# Reshaping a minibinder against a DUF2634 domain-containing protein

The binder covers a mixed surface on its target, a DUF2634 domain-containing protein. The target's strands present leucine, phenylalanine and methionine side chains, while its loops mix further hydrophobic residues with acidic ones.

Target sequence: MKTLKLKDGDLCFENGELQMVEGDAELAQSVEMILRTSLGEFELDEHVGLDRSNILRKQFDQGEAQYDIINAISQEERIASVESVNFLMDKESRSLAVHVKMTKEDEETIEIGGVDLA

Starting binder, 68 residues: QIIIIKASEVRDPNGINLPLYRPKDREWFYRPSPDGNEMTVESPIRKLTITVKYDKEKDEVIITQKKN

Predicted starting complex, target first:
Amino acid sequence: MKTLKLKDGDLCFENGELQMVEGDAELAQSVEMILRTSLGEFELDEHVGLDRSNILRKQFDQGEAQYDIINAISQEERIASVESVNFLMDKESRSLAVHVKMTKEDEETIEIGGVDLA
Amino acid sequence: QIIIIKASEVRDPNGINLPLYRPKDREWFYRPSPDGNEMTVESPIRKLTITVKYDKEKDEVIITQKKN
């Protein structure tokens, strides 16, 4: 499958021209887009995104956050299973990122790293 | 710029799945057509319009970039 390429959450231009992404890179971009979108934020499709209610709480629970991430990834039907979710927390900057390892229906692995959630 | 792609090869052939992260300054504005076959994505700051249109007769998606 093909779509418009993104870089840092924005449309990617090279020499003034829009770029396309395809194959596994397109699938990885799709999952990253879902995780970077807050559930209900996208006015054209309010079902897209990650429920951040458990992530933005004062007492962060990794188990609840992991469940929410797996549930969000299920919106991309081409992902068969989530193999691991690893949280990266920086207390100083108050940032939270996630690294996700997944399996496609053909049993091949796809990974996404450094997705900023908060 | 004009990009023409067979609809069978495009993820979201209506072209609405453009994940533009958090335009803090309202950089991208989405304008779906009433018939659902076209999406216009506009940036006043970049003076740029992107149109994603489904051509039903050819079963193709046409992506156009235009400077305003």

All structures and binding changes here are computed predictions, not laboratory measurements. Each variant is built on and compared with the reference, the best design so far, and its substitutions are carried forward only where stated. Substituted residues always belong to the binder.

## Glutamate 9 to glutamine and arginine 46 to tyrosine

Both loop residues form salt bridges, Glu9 with target Lys2 and Arg46 with target Asp10. In the prediction, this variant looks like a large step backward. It has no reliable bound pose. Removing both charge pairs is a plausible cause, but their effects cannot be separated.

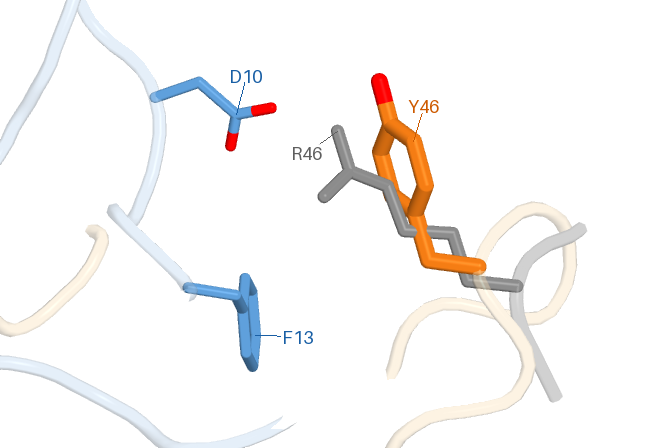
Arginine 46 to tyrosine near target Asp10 and Phe13, overlaid on the reference pose, with the old side chain gray, the new orange and target residues blue. In every panel, a dashed line is a polar contact in that particular model; the text counts only contacts that most of the models share.

## Glutamine 65 to arginine

Gln65, in the fifth strand, rests against target Phe13 and hydrogen-bonds to the backbone of target Gly16. Following this substitution, the binder is expected to bind less tightly. Arg65 keeps the hydrogen bond but trades Phe13 for target Leu18, while binder Ile5, Trp28 and Ile63 lose contacts. A long, charged side chain may unsettle this hydrophobic patch.

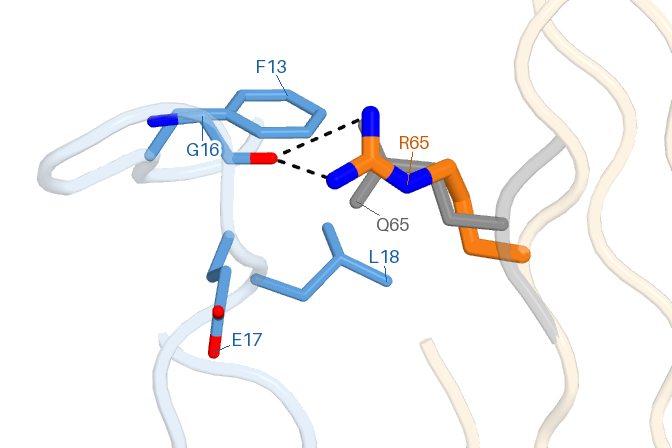
Glutamine 65 to arginine beside target Phe13, Gly16 and Leu18.

## Tyrosine 30 to phenylalanine

Tyr30, in the second strand, leans on target Leu44. The variant's predicted affinity seems about the same as the reference's. Phe30 touches target Phe42 and Leu44, suggesting that the ring suffices here without its hydroxyl.

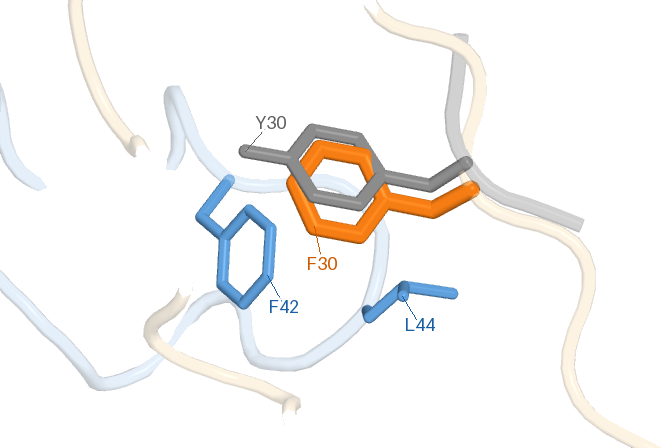
Tyrosine 30 to phenylalanine beside target Phe42 and Leu44.

## Arginine 26 to lysine and glutamine 65 to leucine

Loop residue Arg26 has no stable partner, while Gln65 meets target Phe13 and Gly16. Under these substitutions, modelled affinity hardly moves. Leu65 gives up the hydrogen bond and lies against target Phe13 and Leu18, so hydrophobic packing may compensate.

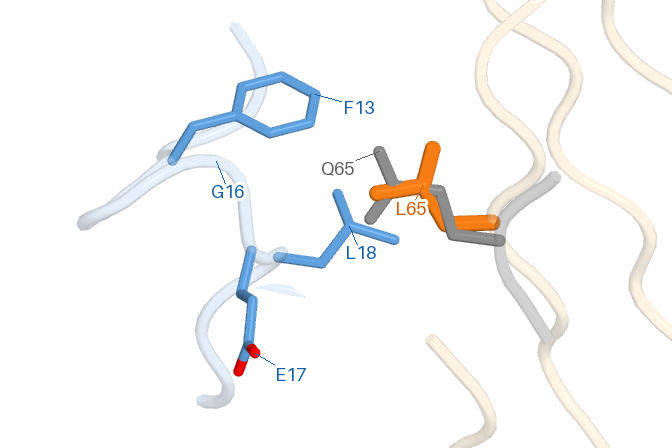
Glutamine 65 to leucine beside target Phe13, Gly16 and Leu18.

## Glutamate 27 to glutamine

Glu27 sits in a loop near the like-charged target Asp10. If it becomes glutamine, binding is predicted to stay flat. Gln27 removes the repulsion but finds no partner, so that repulsion probably costs little.

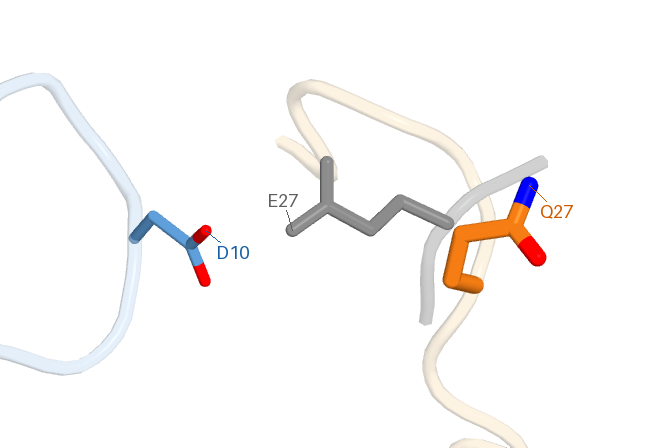
Glutamate 27 to glutamine near target Asp10.

## Aspartate 12 to serine

Loop residue Asp12 makes no lasting target contact. My read of the prediction: probably no real difference. Ser12 is equally unengaged, as befits a position outside the interface.

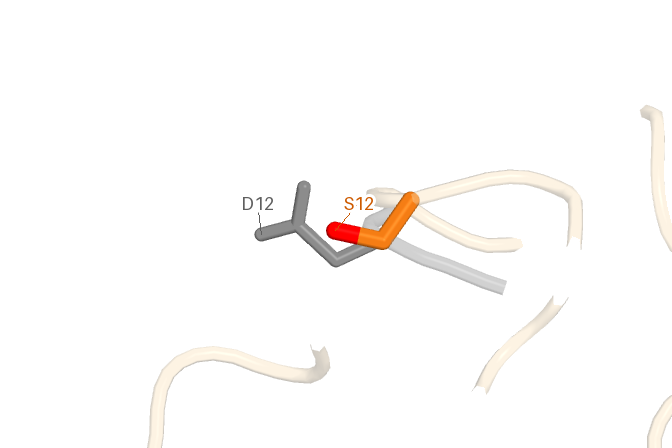
Aspartate 12 to serine, with no target residue close enough to draw.

## Leucine 20 to alanine

Leu20, in the binder's helix, touches target Leu11. As modelled, the alanine variant looks like a wash. Ala20 loses the contact, which apparently contributes little.

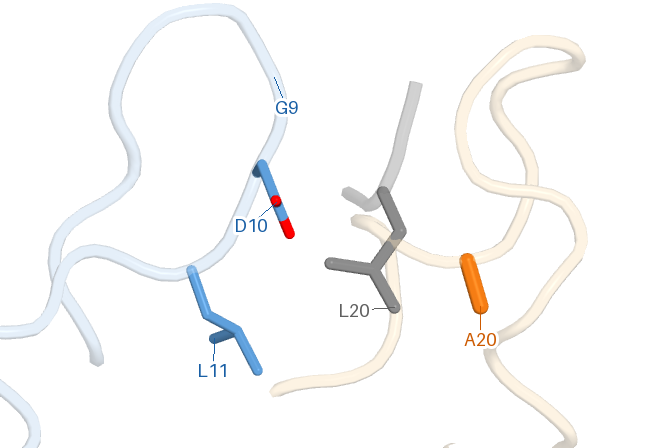
Leucine 20 to alanine near target Gly9, Asp10 and Leu11.

## Isoleucine 5 to leucine and isoleucine 50 to valine

Ile5, in the first strand, meets target Met20, and Ile50, in the fourth, meets target Leu18. With both substitutions, the binder is expected to hold about as tightly as the reference. Leu5 only grazes target Lys2 and Met20, but the shorter Val50 still reaches Leu18, which may be enough.

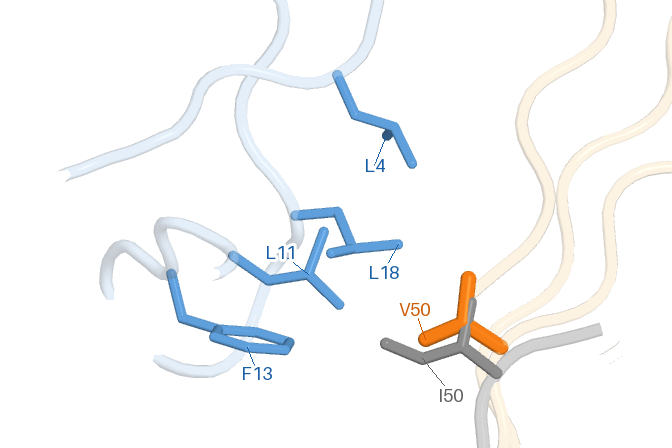
Isoleucine 50 to valine among target Leu4, Leu11, Phe13 and Leu18.

## Asparagine 17 to phenylalanine and proline 32 to valine

Helix residue Asn17 brushes target Thr3 and Met33, while Pro32, in the second strand, rests on target Leu44. This variant's predicted affinity appears higher, and it becomes the reference.

Phe17 and Val32 both press against Leu44. Binder Tyr30 gains packing and a hydrogen bond with target Glu43, while binder Arg11 stops packing against target Arg78. Better burial of Leu44 is a likely reason, though neither substitution is tested alone.

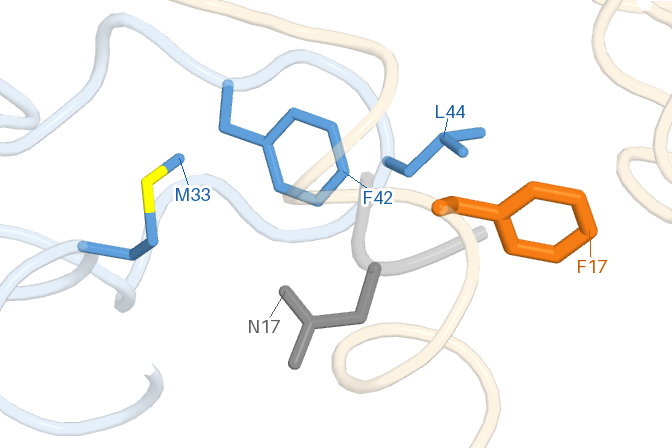
Asparagine 17 to phenylalanine near target Met33, Phe42 and Leu44.

## Proline 19 to valine

Pro19, in the helix, sits against target Leu6. Under this substitution, computed affinity moves sharply downward. No dependable pose emerges, so contacts cannot explain the loss. Proline restricts the backbone and may hold the helix in a shape that valine cannot.

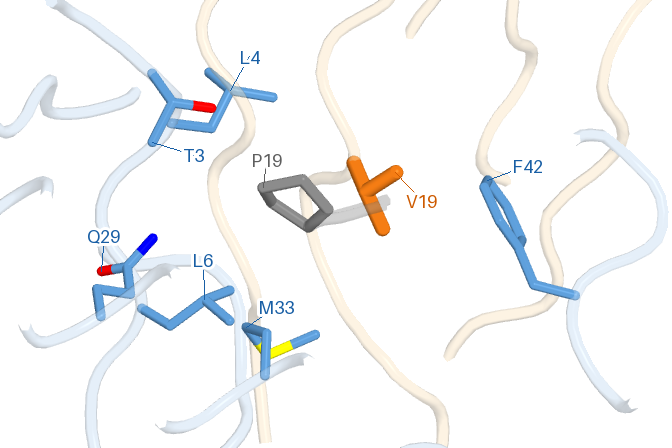
Proline 19 to valine, overlaid on the reference pose, near target Thr3, Leu4 and Leu6.

## Arginine 26 to lysine

Arg26 still lacks a stable target partner. If lysine alone is introduced, predicted binding stays level. Lys26 preserves the charge and is likewise unengaged. Binder Tyr30 loses its packing against target Glu43, apparently at little cost.

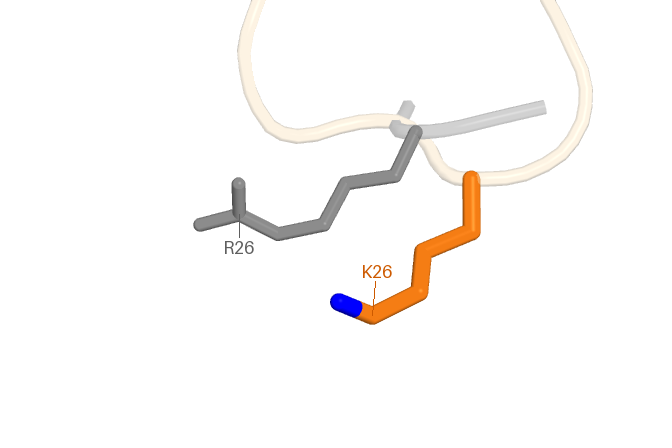
Arginine 26 to lysine, with no target residue close enough to draw.

## Valine 10 to glutamate

Loop residue Val10 lightly touches target Met1 and Lys2. I read the prediction as a probable loss in affinity. Glu10 finds no partner, binder Glu9 loses its backbone hydrogen bond to target Lys2, and binder Gln1 and Ile5 lose packing. The added charge may displace this edge of the interface.

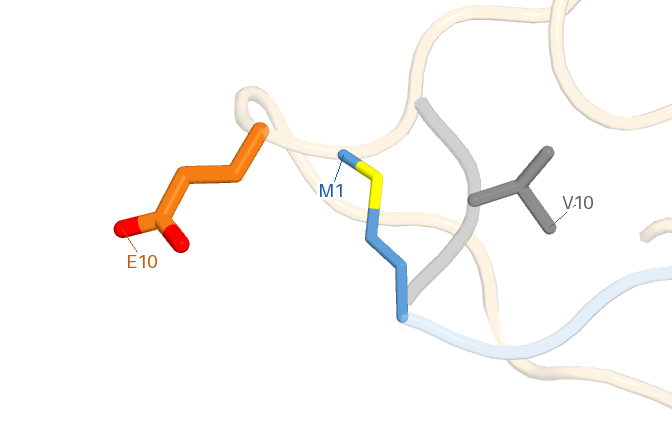
Valine 10 to glutamate near target Met1, with the old binder overlaid on the new pose.

## Glutamine 1 to leucine and isoleucine 63 to tryptophan

Gln1, in the first strand, touches target Glu17 and Leu18 and hydrogen-bonds to the latter's backbone. Ile63, in the fifth, meets target Leu4 and Met20. Frankly, the modelled variant looks like a major setback. It has no trustworthy pose. Leucine lacks a hydrogen-bonding side chain and tryptophan may be too bulky, so either could be responsible.

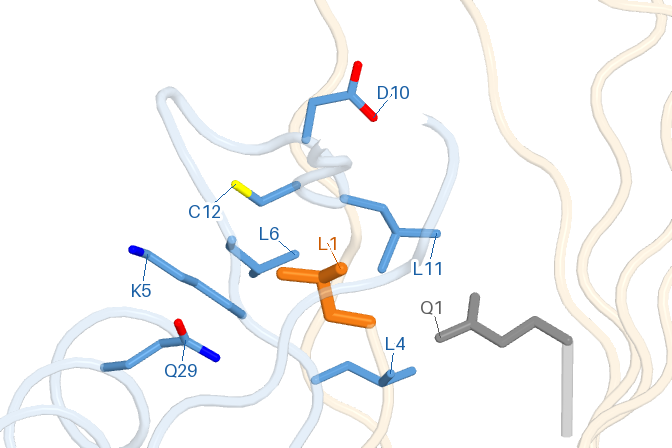
Glutamine 1 to leucine, overlaid on the reference pose, with target Leu4, Leu6 and Leu11.

## Isoleucine 50 to leucine

Ile50 now contacts target Phe13 and Leu18. Following this substitution, the binder is predicted to bind less tightly. Leu50 retains only Leu18, and contacts shift elsewhere, with binder Ile5 leaving target Met20. Since valine is tolerated in an earlier pair, this strand position may prefer a side chain that branches near the backbone.

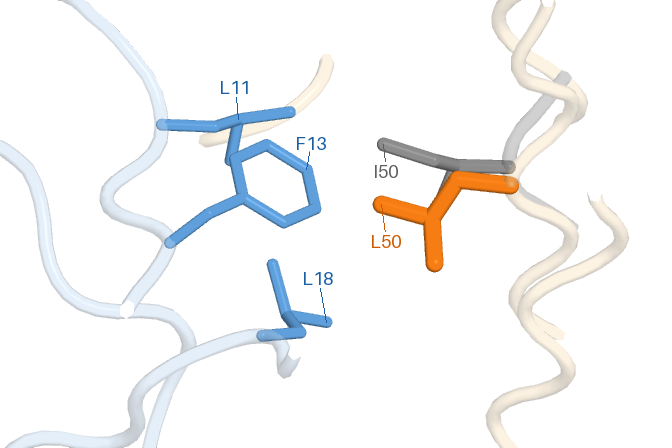
Isoleucine 50 to leucine beside target Leu11, Phe13 and Leu18.

## Arginine 11 to methionine and leucine 20 to asparagine

Loop residue Arg11 forms a salt bridge with target Glu76 and a hydrogen bond to the backbone of target Gln75, although the like-charged target Arg78 is close. Binder Leu20 now touches target Leu4. The variant's computed affinity seems lower than the reference's.

Met11 lies against target Met1, Glu26 and Arg78 and makes a backbone hydrogen bond with target Lys2, while Asn20 has no partner. Alanine's earlier tolerance at position 20 points toward the lost salt bridge, but a polar asparagine could carry its own cost.

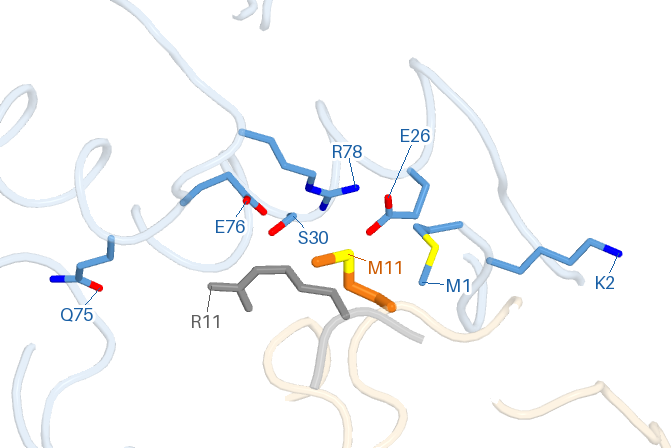
Arginine 11 to methionine among target Met1, Glu26, Glu76 and Arg78.

## Isoleucine 16 to glycine and arginine 22 to lysine

In the helix, Ile16 grazes target Thr3 and Arg22 now forms a salt bridge with target Asp10. Under these substitutions, predicted affinity drops steeply. Gly16 has no lasting contact, Lys22 rests on target Glu41 without the bridge, and binder Glu27 approaches the like-charged Asp10. Glycine may loosen the helix, and poorer charge pairing may also contribute.

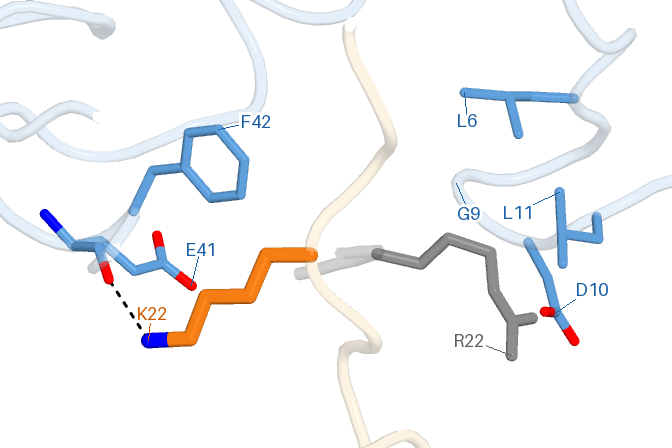
Arginine 22 to lysine near target Asp10, Glu41 and Phe42.

## Proline 23 to threonine

Helix residue Pro23 only skims target Glu41. If threonine replaces it, binding is expected to go up, and this variant becomes the reference.

Thr23 packs against target Leu11. Binder Ile5 and Glu9 settle against target Lys2, and binder Ile16 against target Thr3, while binder Gln1, Ile5 and Tyr30 give up some earlier packing. Removing proline's constraint may let the helix seat better, with threonine's methyl group suiting the neighbouring leucine.

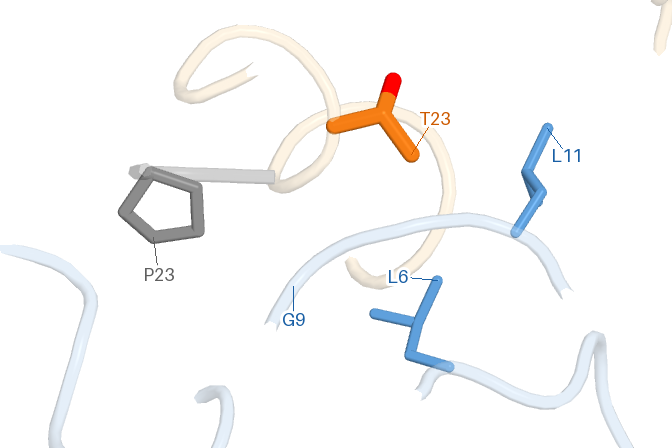
Proline 23 to threonine near target Leu6, Gly9 and Leu11, with the old binder overlaid on the new pose.

## Tyrosine 30 to glutamine and arginine 46 to histidine

Tyr30 hydrogen-bonds to target Glu43, and Arg46 pairs with target Asp10. My reading of this prediction: probably a loss in affinity. Neither replacement holds a target contact. Histidine is shorter and mostly neutral, making it a poor stand-in for arginine, but either lost interaction could matter.

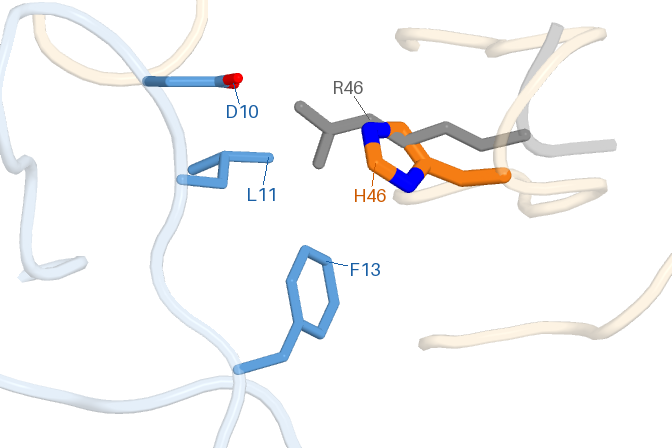
Arginine 46 to histidine near target Asp10, Leu11 and Phe13.

## Phenylalanine 17 to isoleucine

Phe17 reaches from the helix to target Leu44. In the model, the isoleucine variant looks like a long step backward. Ile17 touches target Phe42 instead. Hydrophobicity alone seems insufficient, and the ring's reach and shape probably matter.

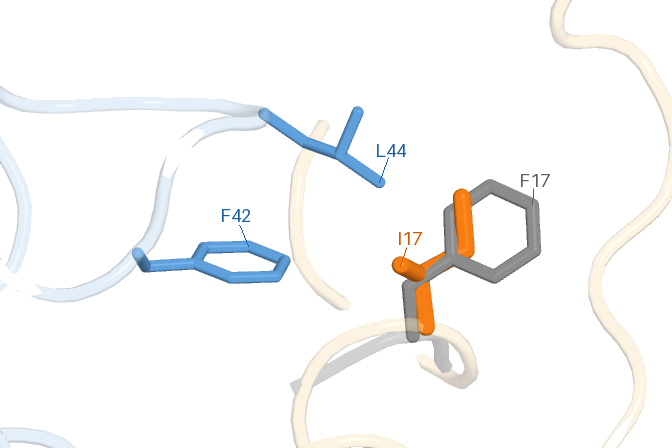
Phenylalanine 17 to isoleucine beside target Phe42 and Leu44.

## The resulting design and what the target favors

The best design carries asparagine 17 to phenylalanine, proline 23 to threonine and proline 32 to valine. Its predicted binding is far better than the starting binder's.

Final sequence: QIIIIKASEVRDPNGIFLPLYRTKDREWFYRVSPDGNEMTVESPIRKLTITVKYDKEKDEVIITQKKN

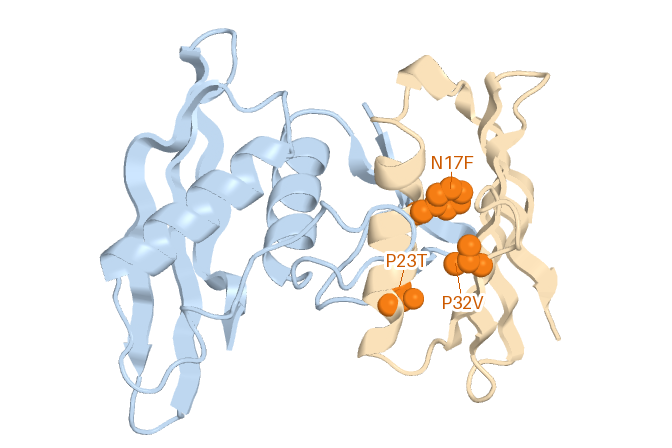
The final complex, with the target pale blue, the binder pale orange and side chains that differ from the start as orange spheres.

The predictions favor hydrophobic cover for target Leu44, with an aromatic ring at binder position 17 accompanied by Val32. In the binder's helix, they favor proline at 19 but threonine at 23, so each proline needs judging in its own setting. Against the target's strands, they favor a β-branched residue at binder position 50 and an uncharged one at 65. Binder Gln1 and Ile63 are best retained, although they are tested only together.

Around this packing, the predictions favor complementary charges: binder Glu9 with target Lys2, and binder Arg11, Arg22 and Arg46 with target Glu76, Glu41 and Asp10, respectively. That evidence comes entirely from paired substitutions, as does the case for keeping a ring at binder position 30 and avoiding glycine at 16.

Binder positions 12, 20, 26 and 27 tolerate the single substitutions tried. The clearest things to avoid for predicted binding are isoleucine at 17 and valine at 19, followed by glutamate at 10, leucine at 50 and arginine at 65.